Edits to a nanobody against an AsnC/Lrp ligand binding domain-containing protein

The target is an AsnC/Lrp transcription regulator ligand binding domain-containing protein from Euryarchaeota: MEKDEDYERMLSNYYGEDQVMALIMLKIDTKEAEAIAHTVSQFEKVEDLFMVTGDVDIILKARFDNYKNLKSFVLDSLAPVKGIKETKTMMVVTAFKEGNQLLVPSEAKS

The starting binder is a nanobody, numbered sequentially along its chain: QVQLQESGGGLVQAGGSLRLSCAASGSSSRIISAGWYRQAPGKQREFVAISSDYGTNYAGSVKGRFTISRDNAKNTVYLQMNSLEPEDTAVYYCNVYISRRVYWGQGTQVTVSA

Modelled complex:
């Protein structure tokens, strides 16, 4: 298992001095929700997408090189999607665990 | 029962163009969403483009050079590839969402020579 200096460099790059991660909540007003979810889940920047219960219909996770690209994705890729009524973007401040991997100080996970 | 047939691949010089086709048969339902993915040797399959009743999206690496389109009367999706580069060399796969299911094509080879 690789560790040491290469791993620490990877974590530094992964925590994204260059990257922004967002959770984006969507409200959709259609019985075509499955087809809309299928469409958006294939967008390049979307890493995860879930239909959920409650006041919103979909929560997706997406990753961008910077805030400008996140803003462009919301305005230029999501907003034009037929059937999306509302978007709410929550920028991720710190990722502690992702893809079943601990991502934040190793002494905290041990 | 849905069958997908990709065509239009081949060998082309850098700077050239190709048009891929993906025709769906075996269903009276129309394509709701269709996309193209590609896989280069030794790499993972990557998203290229999607066109659906609800929206269209492109990978950043192909935006402005590739155009996806659909012909609903023929249940066919197309990928117009312009300004091709050697890095576009890959097997291209279509997928479609039809009759509430996703189907994948067998792939067509695109090779771009320097």
């Amino acid at each position: 298992m690789e560790k040491d200096e290469d791993y620490e460099r990877m974590l530094s790059n992964y925590y994204g001095e260059d990257q922004v991660m967002a959770l984006i909540m969507l409200k959709i007003d259609t019985k075509e929700a499955e087809a809309i979810a299928h469409t958006v889940s294939q967008f390049e920047k979307v890493e995860d997408l879930f239909m959920v219960t409650g006041d919103v219909d979909i929560i997706l996770k997406a990753r961008f090189d910077n805030y400008k690209n996140l803003k462009s994705f919301v305005l230029d890729s999501l907003a034009p999607v037929k059937g999306i009524k509302e978007t709410k973007t929550m920028m991720v401040v710190t990722a502690f665990k992702e893809g079943n991997q601990l991502l934040v100080p190793s002494e905290a996970k041990s | 029962q849905v069958q997908l047939q990709e065509s239009g691949g081949g060998l082309v010089q850098a700077g050239g163009s190709l048009r891929l086709s993906c025709a769906a048969s075996g269903s009276s339902s129309r394509i709701i969403s269709a996309g193209w993915y590609r896989q280069a040797p030794g790499k993972q399959r990557e998203f290229v483009a999607i066109s659906s009743d609800y929206g269209t999206n492109y990978a950043g690496s192909v935006k402005g050079r590739f155009t996806i389109s659909r012909d609903n009367a023929k249940n066919t999706v197309y990928l117009q590839m312009n300004s091709l580069e050697p890095e576009d060399t890959a097997v291209y796969y279509c997928n479609v969402y039809i009759s509430r299911r996703v189907y994948w094509g067998q792939g067509t080879q695109v090779t771009v020579s320097a």

All structures here are computer models, and every effect on binding is predicted from them rather than measured.

Following N95A, the complex shows impaired predicted binding relative to the starting design, which is the initial template. Binder N95, in CDR3, forms a hydrogen bond with target Q42, whereas alanine has no polar side chain and makes no lasting contact. Binder N57 also loses its bond to the backbone of target E44, so the cost may extend beyond the edited site. The edit is dropped.

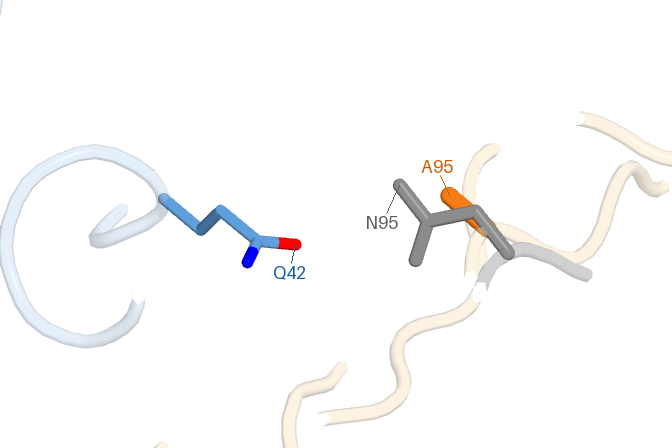
N95A beside target Q42, with the old side chain in gray, the new one in orange and target residues in blue. Throughout, dashed lines are the polar contacts of just the one model drawn; the text counts only contacts that most of the models share.

For Y54A+N95D, predicted binding is sharply down, and the binder cannot be placed reliably. Binder Y54, in CDR2, lies against target E32, A35, I36 and K82, hydrogen-bonds to E32 and pairs its backbone with that of K82. Alanine removes the ring that supplies this packing, while aspartate puts a charge next to target Q42. Either edit could be responsible, and neither is kept.

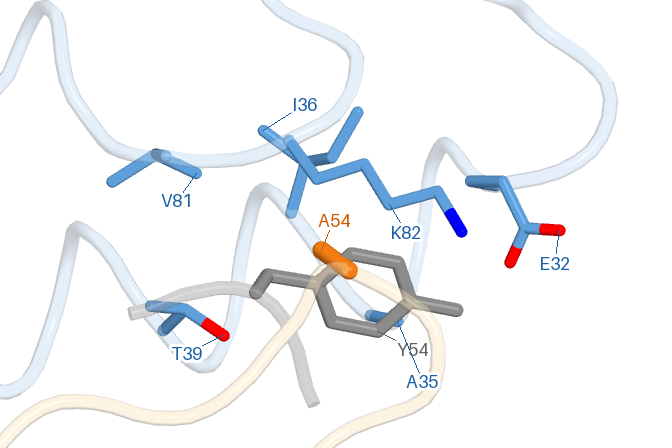
Y54A among target E32, A35, I36 and K82.

With S33V+Y97H, the binder is expected to bind far less tightly. Binder S33, in CDR1, only grazes target H38, T39 and Q42, while Y97, in CDR3, rests on target A35 and H38. No dependable complex emerges. Valine may crowd the helix, or the smaller, more polar histidine ring may cover it poorly, but the pair does not separate these effects. The template is unchanged.

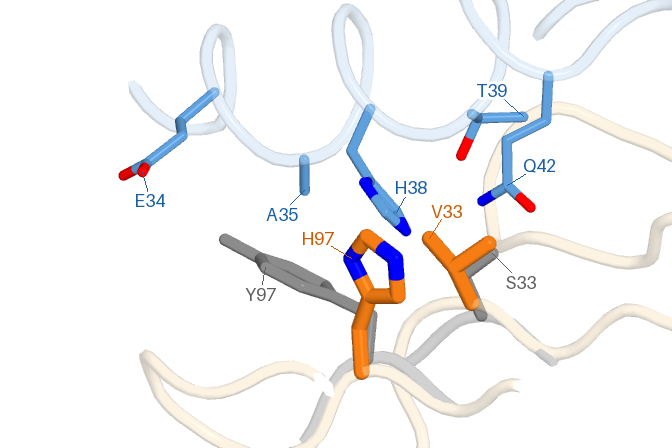
S33V+Y97H overlaid on the template's pose, near target A35, H38, T39 and Q42.

When G55L is introduced, the modelled complex is much weaker and has no well-defined arrangement. Binder G55, in CDR2, makes only marginal contact with target T39. Leucine adds a long side chain close to the target surface, and it probably needs more room than the site offers. The template keeps its glycine.

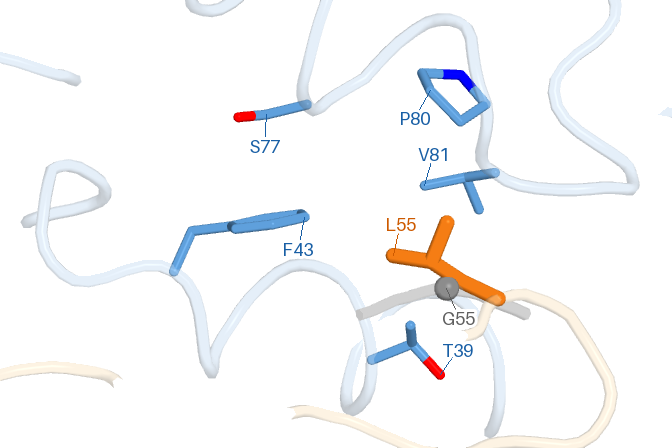
G55L near target T39, F43, S77, P80 and V81.

Following N57R, predicted binding is severely impaired. Binder N57, in CDR2, sits against target F43 and hydrogen-bonds to both target S77 and the E44 backbone. The arginine variant finds no convincing position despite the acidic residue nearby. A short amide seems to reach these partners at a distance that a long, charged side chain cannot match. N57 is retained.

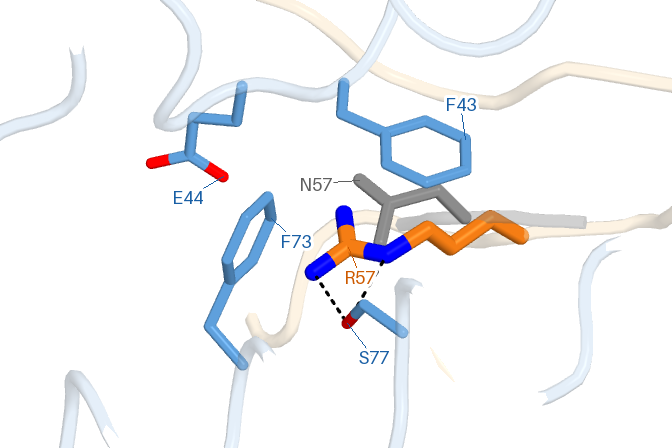
N57R near target F43, E44 and S77.

For V102D, predicted binding is up. Binder V102, in CDR3, simply packs against target H38. Aspartate keeps that packing and adds a hydrogen bond, a plausible source of the gain because a carboxylate is a good acceptor for a histidine ring NH. The improvement comes even though binder N95 loses its bond to target Q42 and binder Y97 no longer reaches target A35. This variant becomes the template.

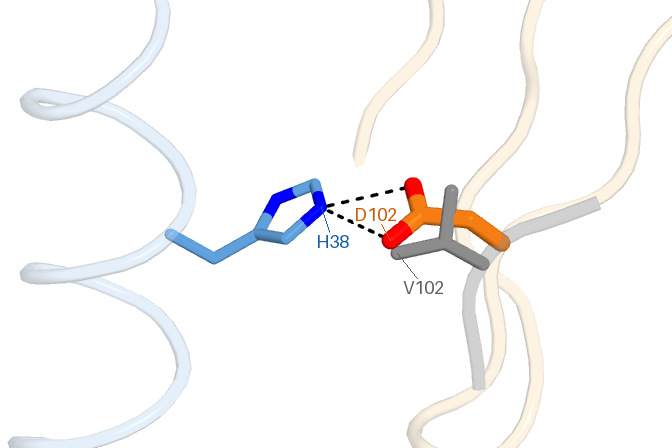
V102D beside target H38.

With Y97Q, the binder is expected to bind much less tightly than the new template. Binder Y97 still lies against target H38, and replacing it with glutamine leaves the complex unresolved. A flexible amide can form hydrogen bonds, but it lacks the broad, flat face that probably suits the histidine ring. The edit is set aside.

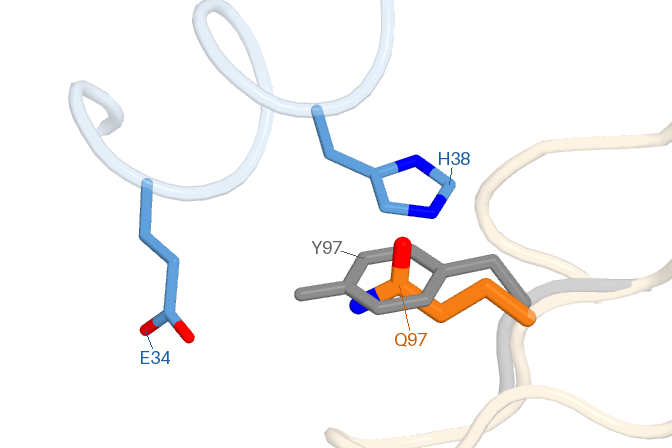
Y97Q overlaid on the template's pose, near target E34 and H38.

When Y97W+D102M is introduced, the predicted complex is weaker. Tryptophan extends the packing at binder position 97 from target H38 to E34 and A35, and binder N95 regains its bond to target Q42. Methionine still touches H38 but cannot make the aspartate's hydrogen bond. That loss may outweigh the added contacts, although an awkward fit of the larger ring is also possible. Neither edit is carried forward.

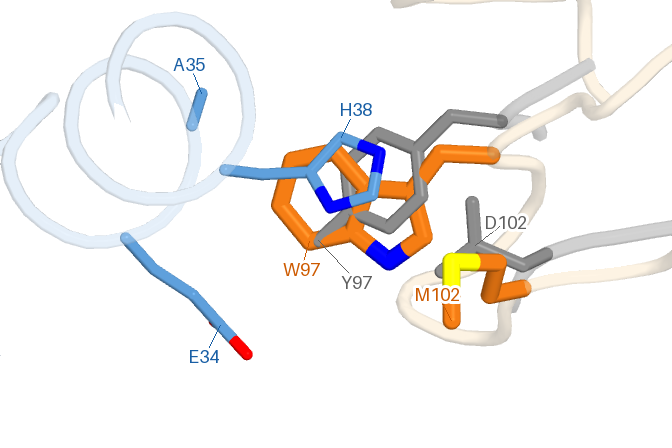
Y97W+D102M against target E34, A35 and H38.

Following G55W, the complex shows greatly impaired predicted binding, with no reliable docking. The edit replaces binder G55, which just brushes target T39, with the largest side chain. As with leucine, excess bulk is a likely cause, perhaps keeping CDR2 from settling onto the target. The template stays as it is.

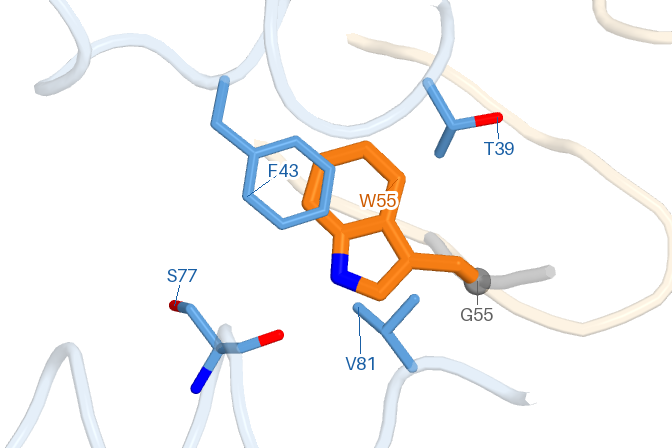
G55W overlaid on the template's pose, near target T39, F43, S77 and V81.

For Y97T, predicted binding is steeply down, and the binder's placement is uncertain. Threonine has a hydroxyl but is probably too short to cover target H38 as binder Y97 does. Of the residues tried here, only tyrosine and tryptophan appear in well-defined complexes, which suggests a need for a large aromatic ring. Y97 remains.

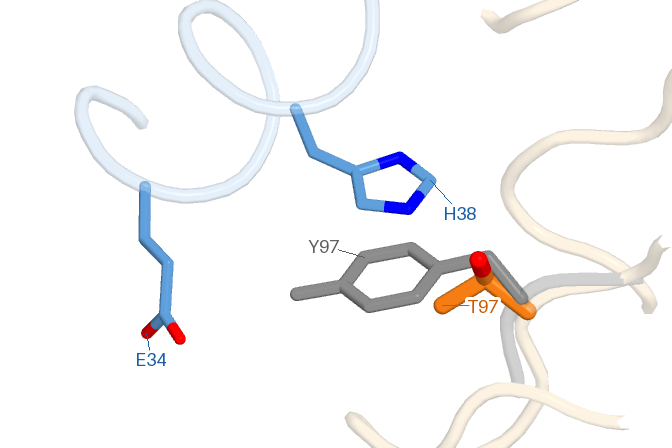
Y97T overlaid on the template's pose, near target E34 and H38.

With Y54N+D102Q, the binder is expected to bind far less tightly, and no trustworthy interface forms. Asparagine removes the binder ring that spans target E32, A35, I36 and K82. Glutamine lengthens and neutralizes the binder side chain that hydrogen-bonds to target H38. Two separate contact sites change together, so the loss cannot be assigned to either. Both edits are discarded.

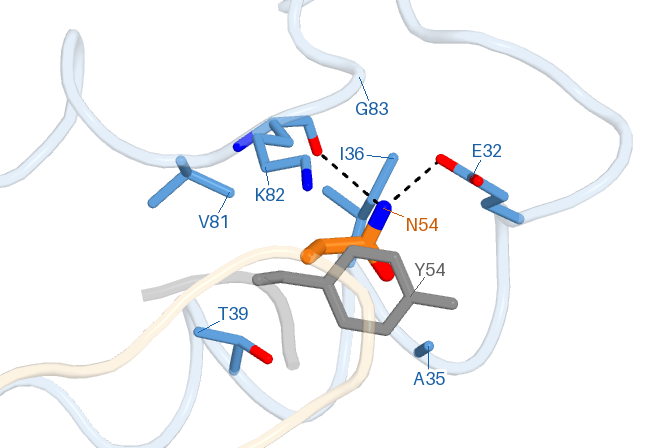
Y54N among target E32, A35, I36 and K82.

When I50Q is introduced, the modelled complex is much weaker. Binder I50, in CDR2, fits against target T39, Q42 and F43, whereas the glutamine variant has no settled binding mode. The isoleucine covers a largely nonpolar patch, where an amide would probably give up its water without finding adequate partners. The template keeps I50.

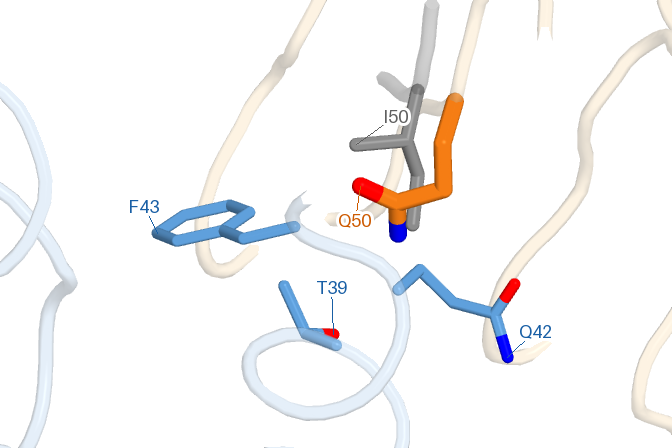
I50Q facing target T39, Q42 and F43.

Following G55T, the complex shows improved predicted binding. Where binder G55 scarcely meets target T39, threonine packs against target F43 and V81. Its short, branched side chain appears to fill a small hydrophobic space that leucine and tryptophan would overfill. The contrast points to size as the constraint, with no strict need for glycine. G55T joins V102D in the template.

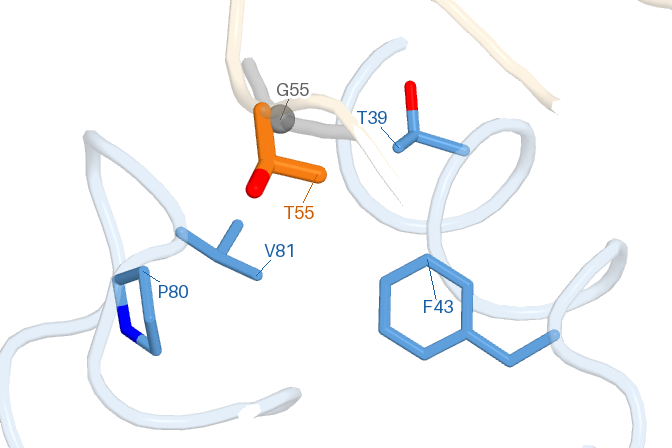
G55T beside target T39, F43, P80 and V81.

For S52E, predicted binding is far down. Binder S52, in CDR2, both touches and hydrogen-bonds to target T39, a close approach that suits a small hydroxyl side chain. With glutamate, the binder has no credible placement. The longer side chain would probably crowd the helix and bury a negative charge. The edit is rejected.

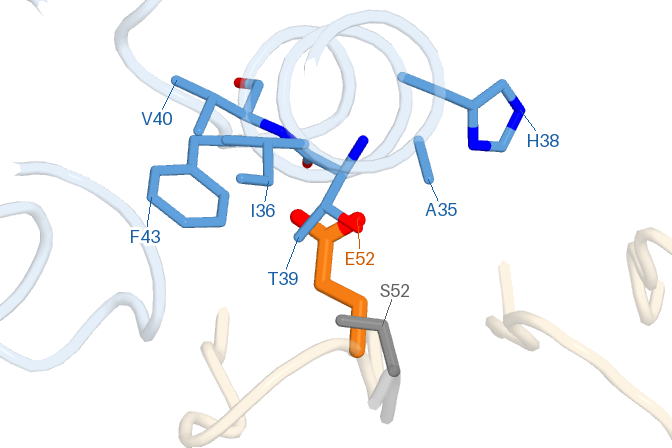
S52E overlaid on the template's pose, near target A35, I36, T39 and F43.

With Y54T, the binder is expected to bind much less tightly, and the complex is poorly determined. Threonine can in principle still pair its backbone with target K82, but it is unlikely to match the tyrosine's packing across target E32, A35, I36 and K82. This single edit shows that shrinking binder position 54 can account for a large predicted loss by itself. It is not adopted.

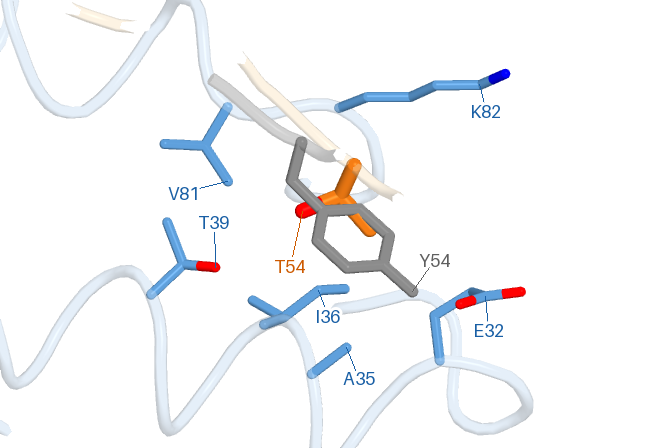
Y54T among target E32, A35, I36 and K82.

When Y54F+A59R is introduced, the predicted complex is tighter. Binder F54 gives up the hydrogen bond to target E32 but preserves the ring's packing and the backbone bond to target K82, so the hydroxyl appears dispensable. Binder A59, also in CDR2, hardly reaches target E44, whereas arginine lies against it and forms a salt bridge. That charge pair is a plausible source of the gain, though neither edit is tested alone. Both enter the template.

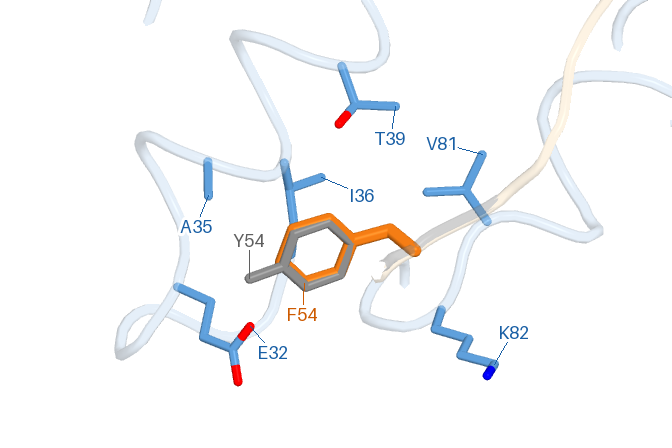
Y54F among target E32, A35, I36 and K82.

Following A34G+R100S, the complex shows essentially unchanged predicted binding. Binder position 34, in CDR1, has no persistent target contact as either alanine or glycine. Binder R100, in CDR3, forms a salt bridge with target E34, which serine only skims. The bridge may contribute little, as is common for solvent-exposed charge pairs, unless the glycine offsets its loss. The template is retained.

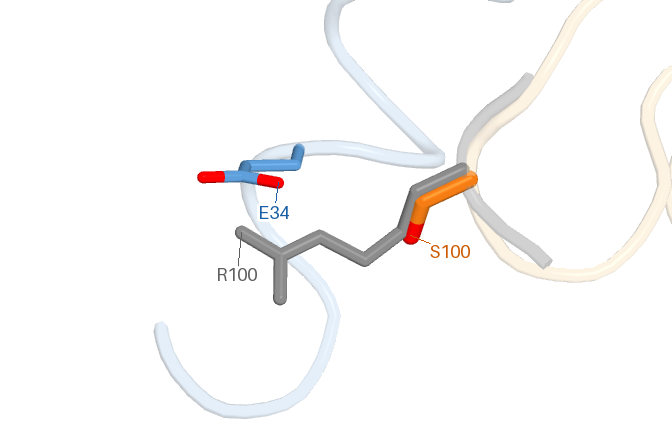
R100S beside target E34.

The best design overall carries Y54F+G55T+A59R+V102D. It has a confidently modelled interface and is predicted to bind far better than the starting nanobody: QVQLQESGGGLVQAGGSLRLSCAASGSSSRIISAGWYRQAPGKQREFVAISSDFTTNYRGSVKGRFTISRDNAKNTVYLQMNSLEPEDTAVYYCNVYISRRDYWGQGTQVTVSA

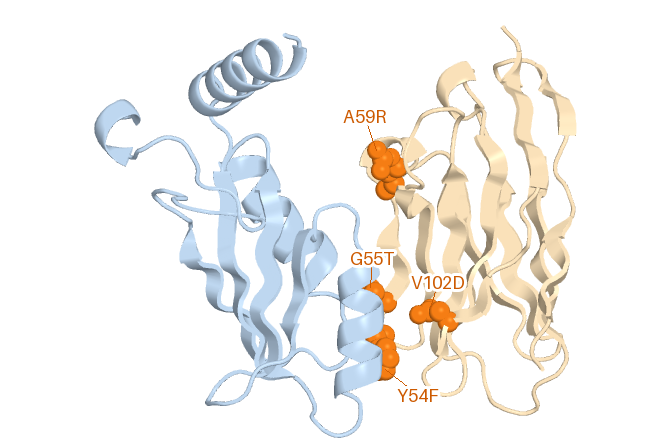
The final complex, with the target in pale blue, the binder in pale orange and the side chains that differ from the start as orange spheres.

The predictions favor a binder whose CDR2 fits closely against the target helix around T39 and the neighboring loops. Binder position 54 needs an aromatic ring across target E32, A35, I36 and K82, and phenylalanine suffices. Nonpolar I50 suits target T39 and Q42, small S52 hydrogen-bonds to target T39, compact T55 fits target F43 and V81, and the short amide of N57 reaches target F43 and S77.

Around this core, the models favor a large aromatic at binder position 97 and an aspartate at 102, both against target H38. Arginine at binder position 59 complements target E44, with the caveat that it is tested only alongside Y54F. The unedited framework residues Y37, F47 and G60 add contacts along target Q42 to E44. The bonds from binder N95 to target Q42 and from binder R100 to target E34 appear less essential, although alanine at 95 is disfavored.

The predictions argue against losing the large ring at binder position 54 or 97, adding bulk at 55, putting a polar amide at 50, or placing long, charged side chains at 52 or 57. Additional contacts do not guarantee tighter predicted binding, and this target appears to reward side chains matched in size and polarity to each site.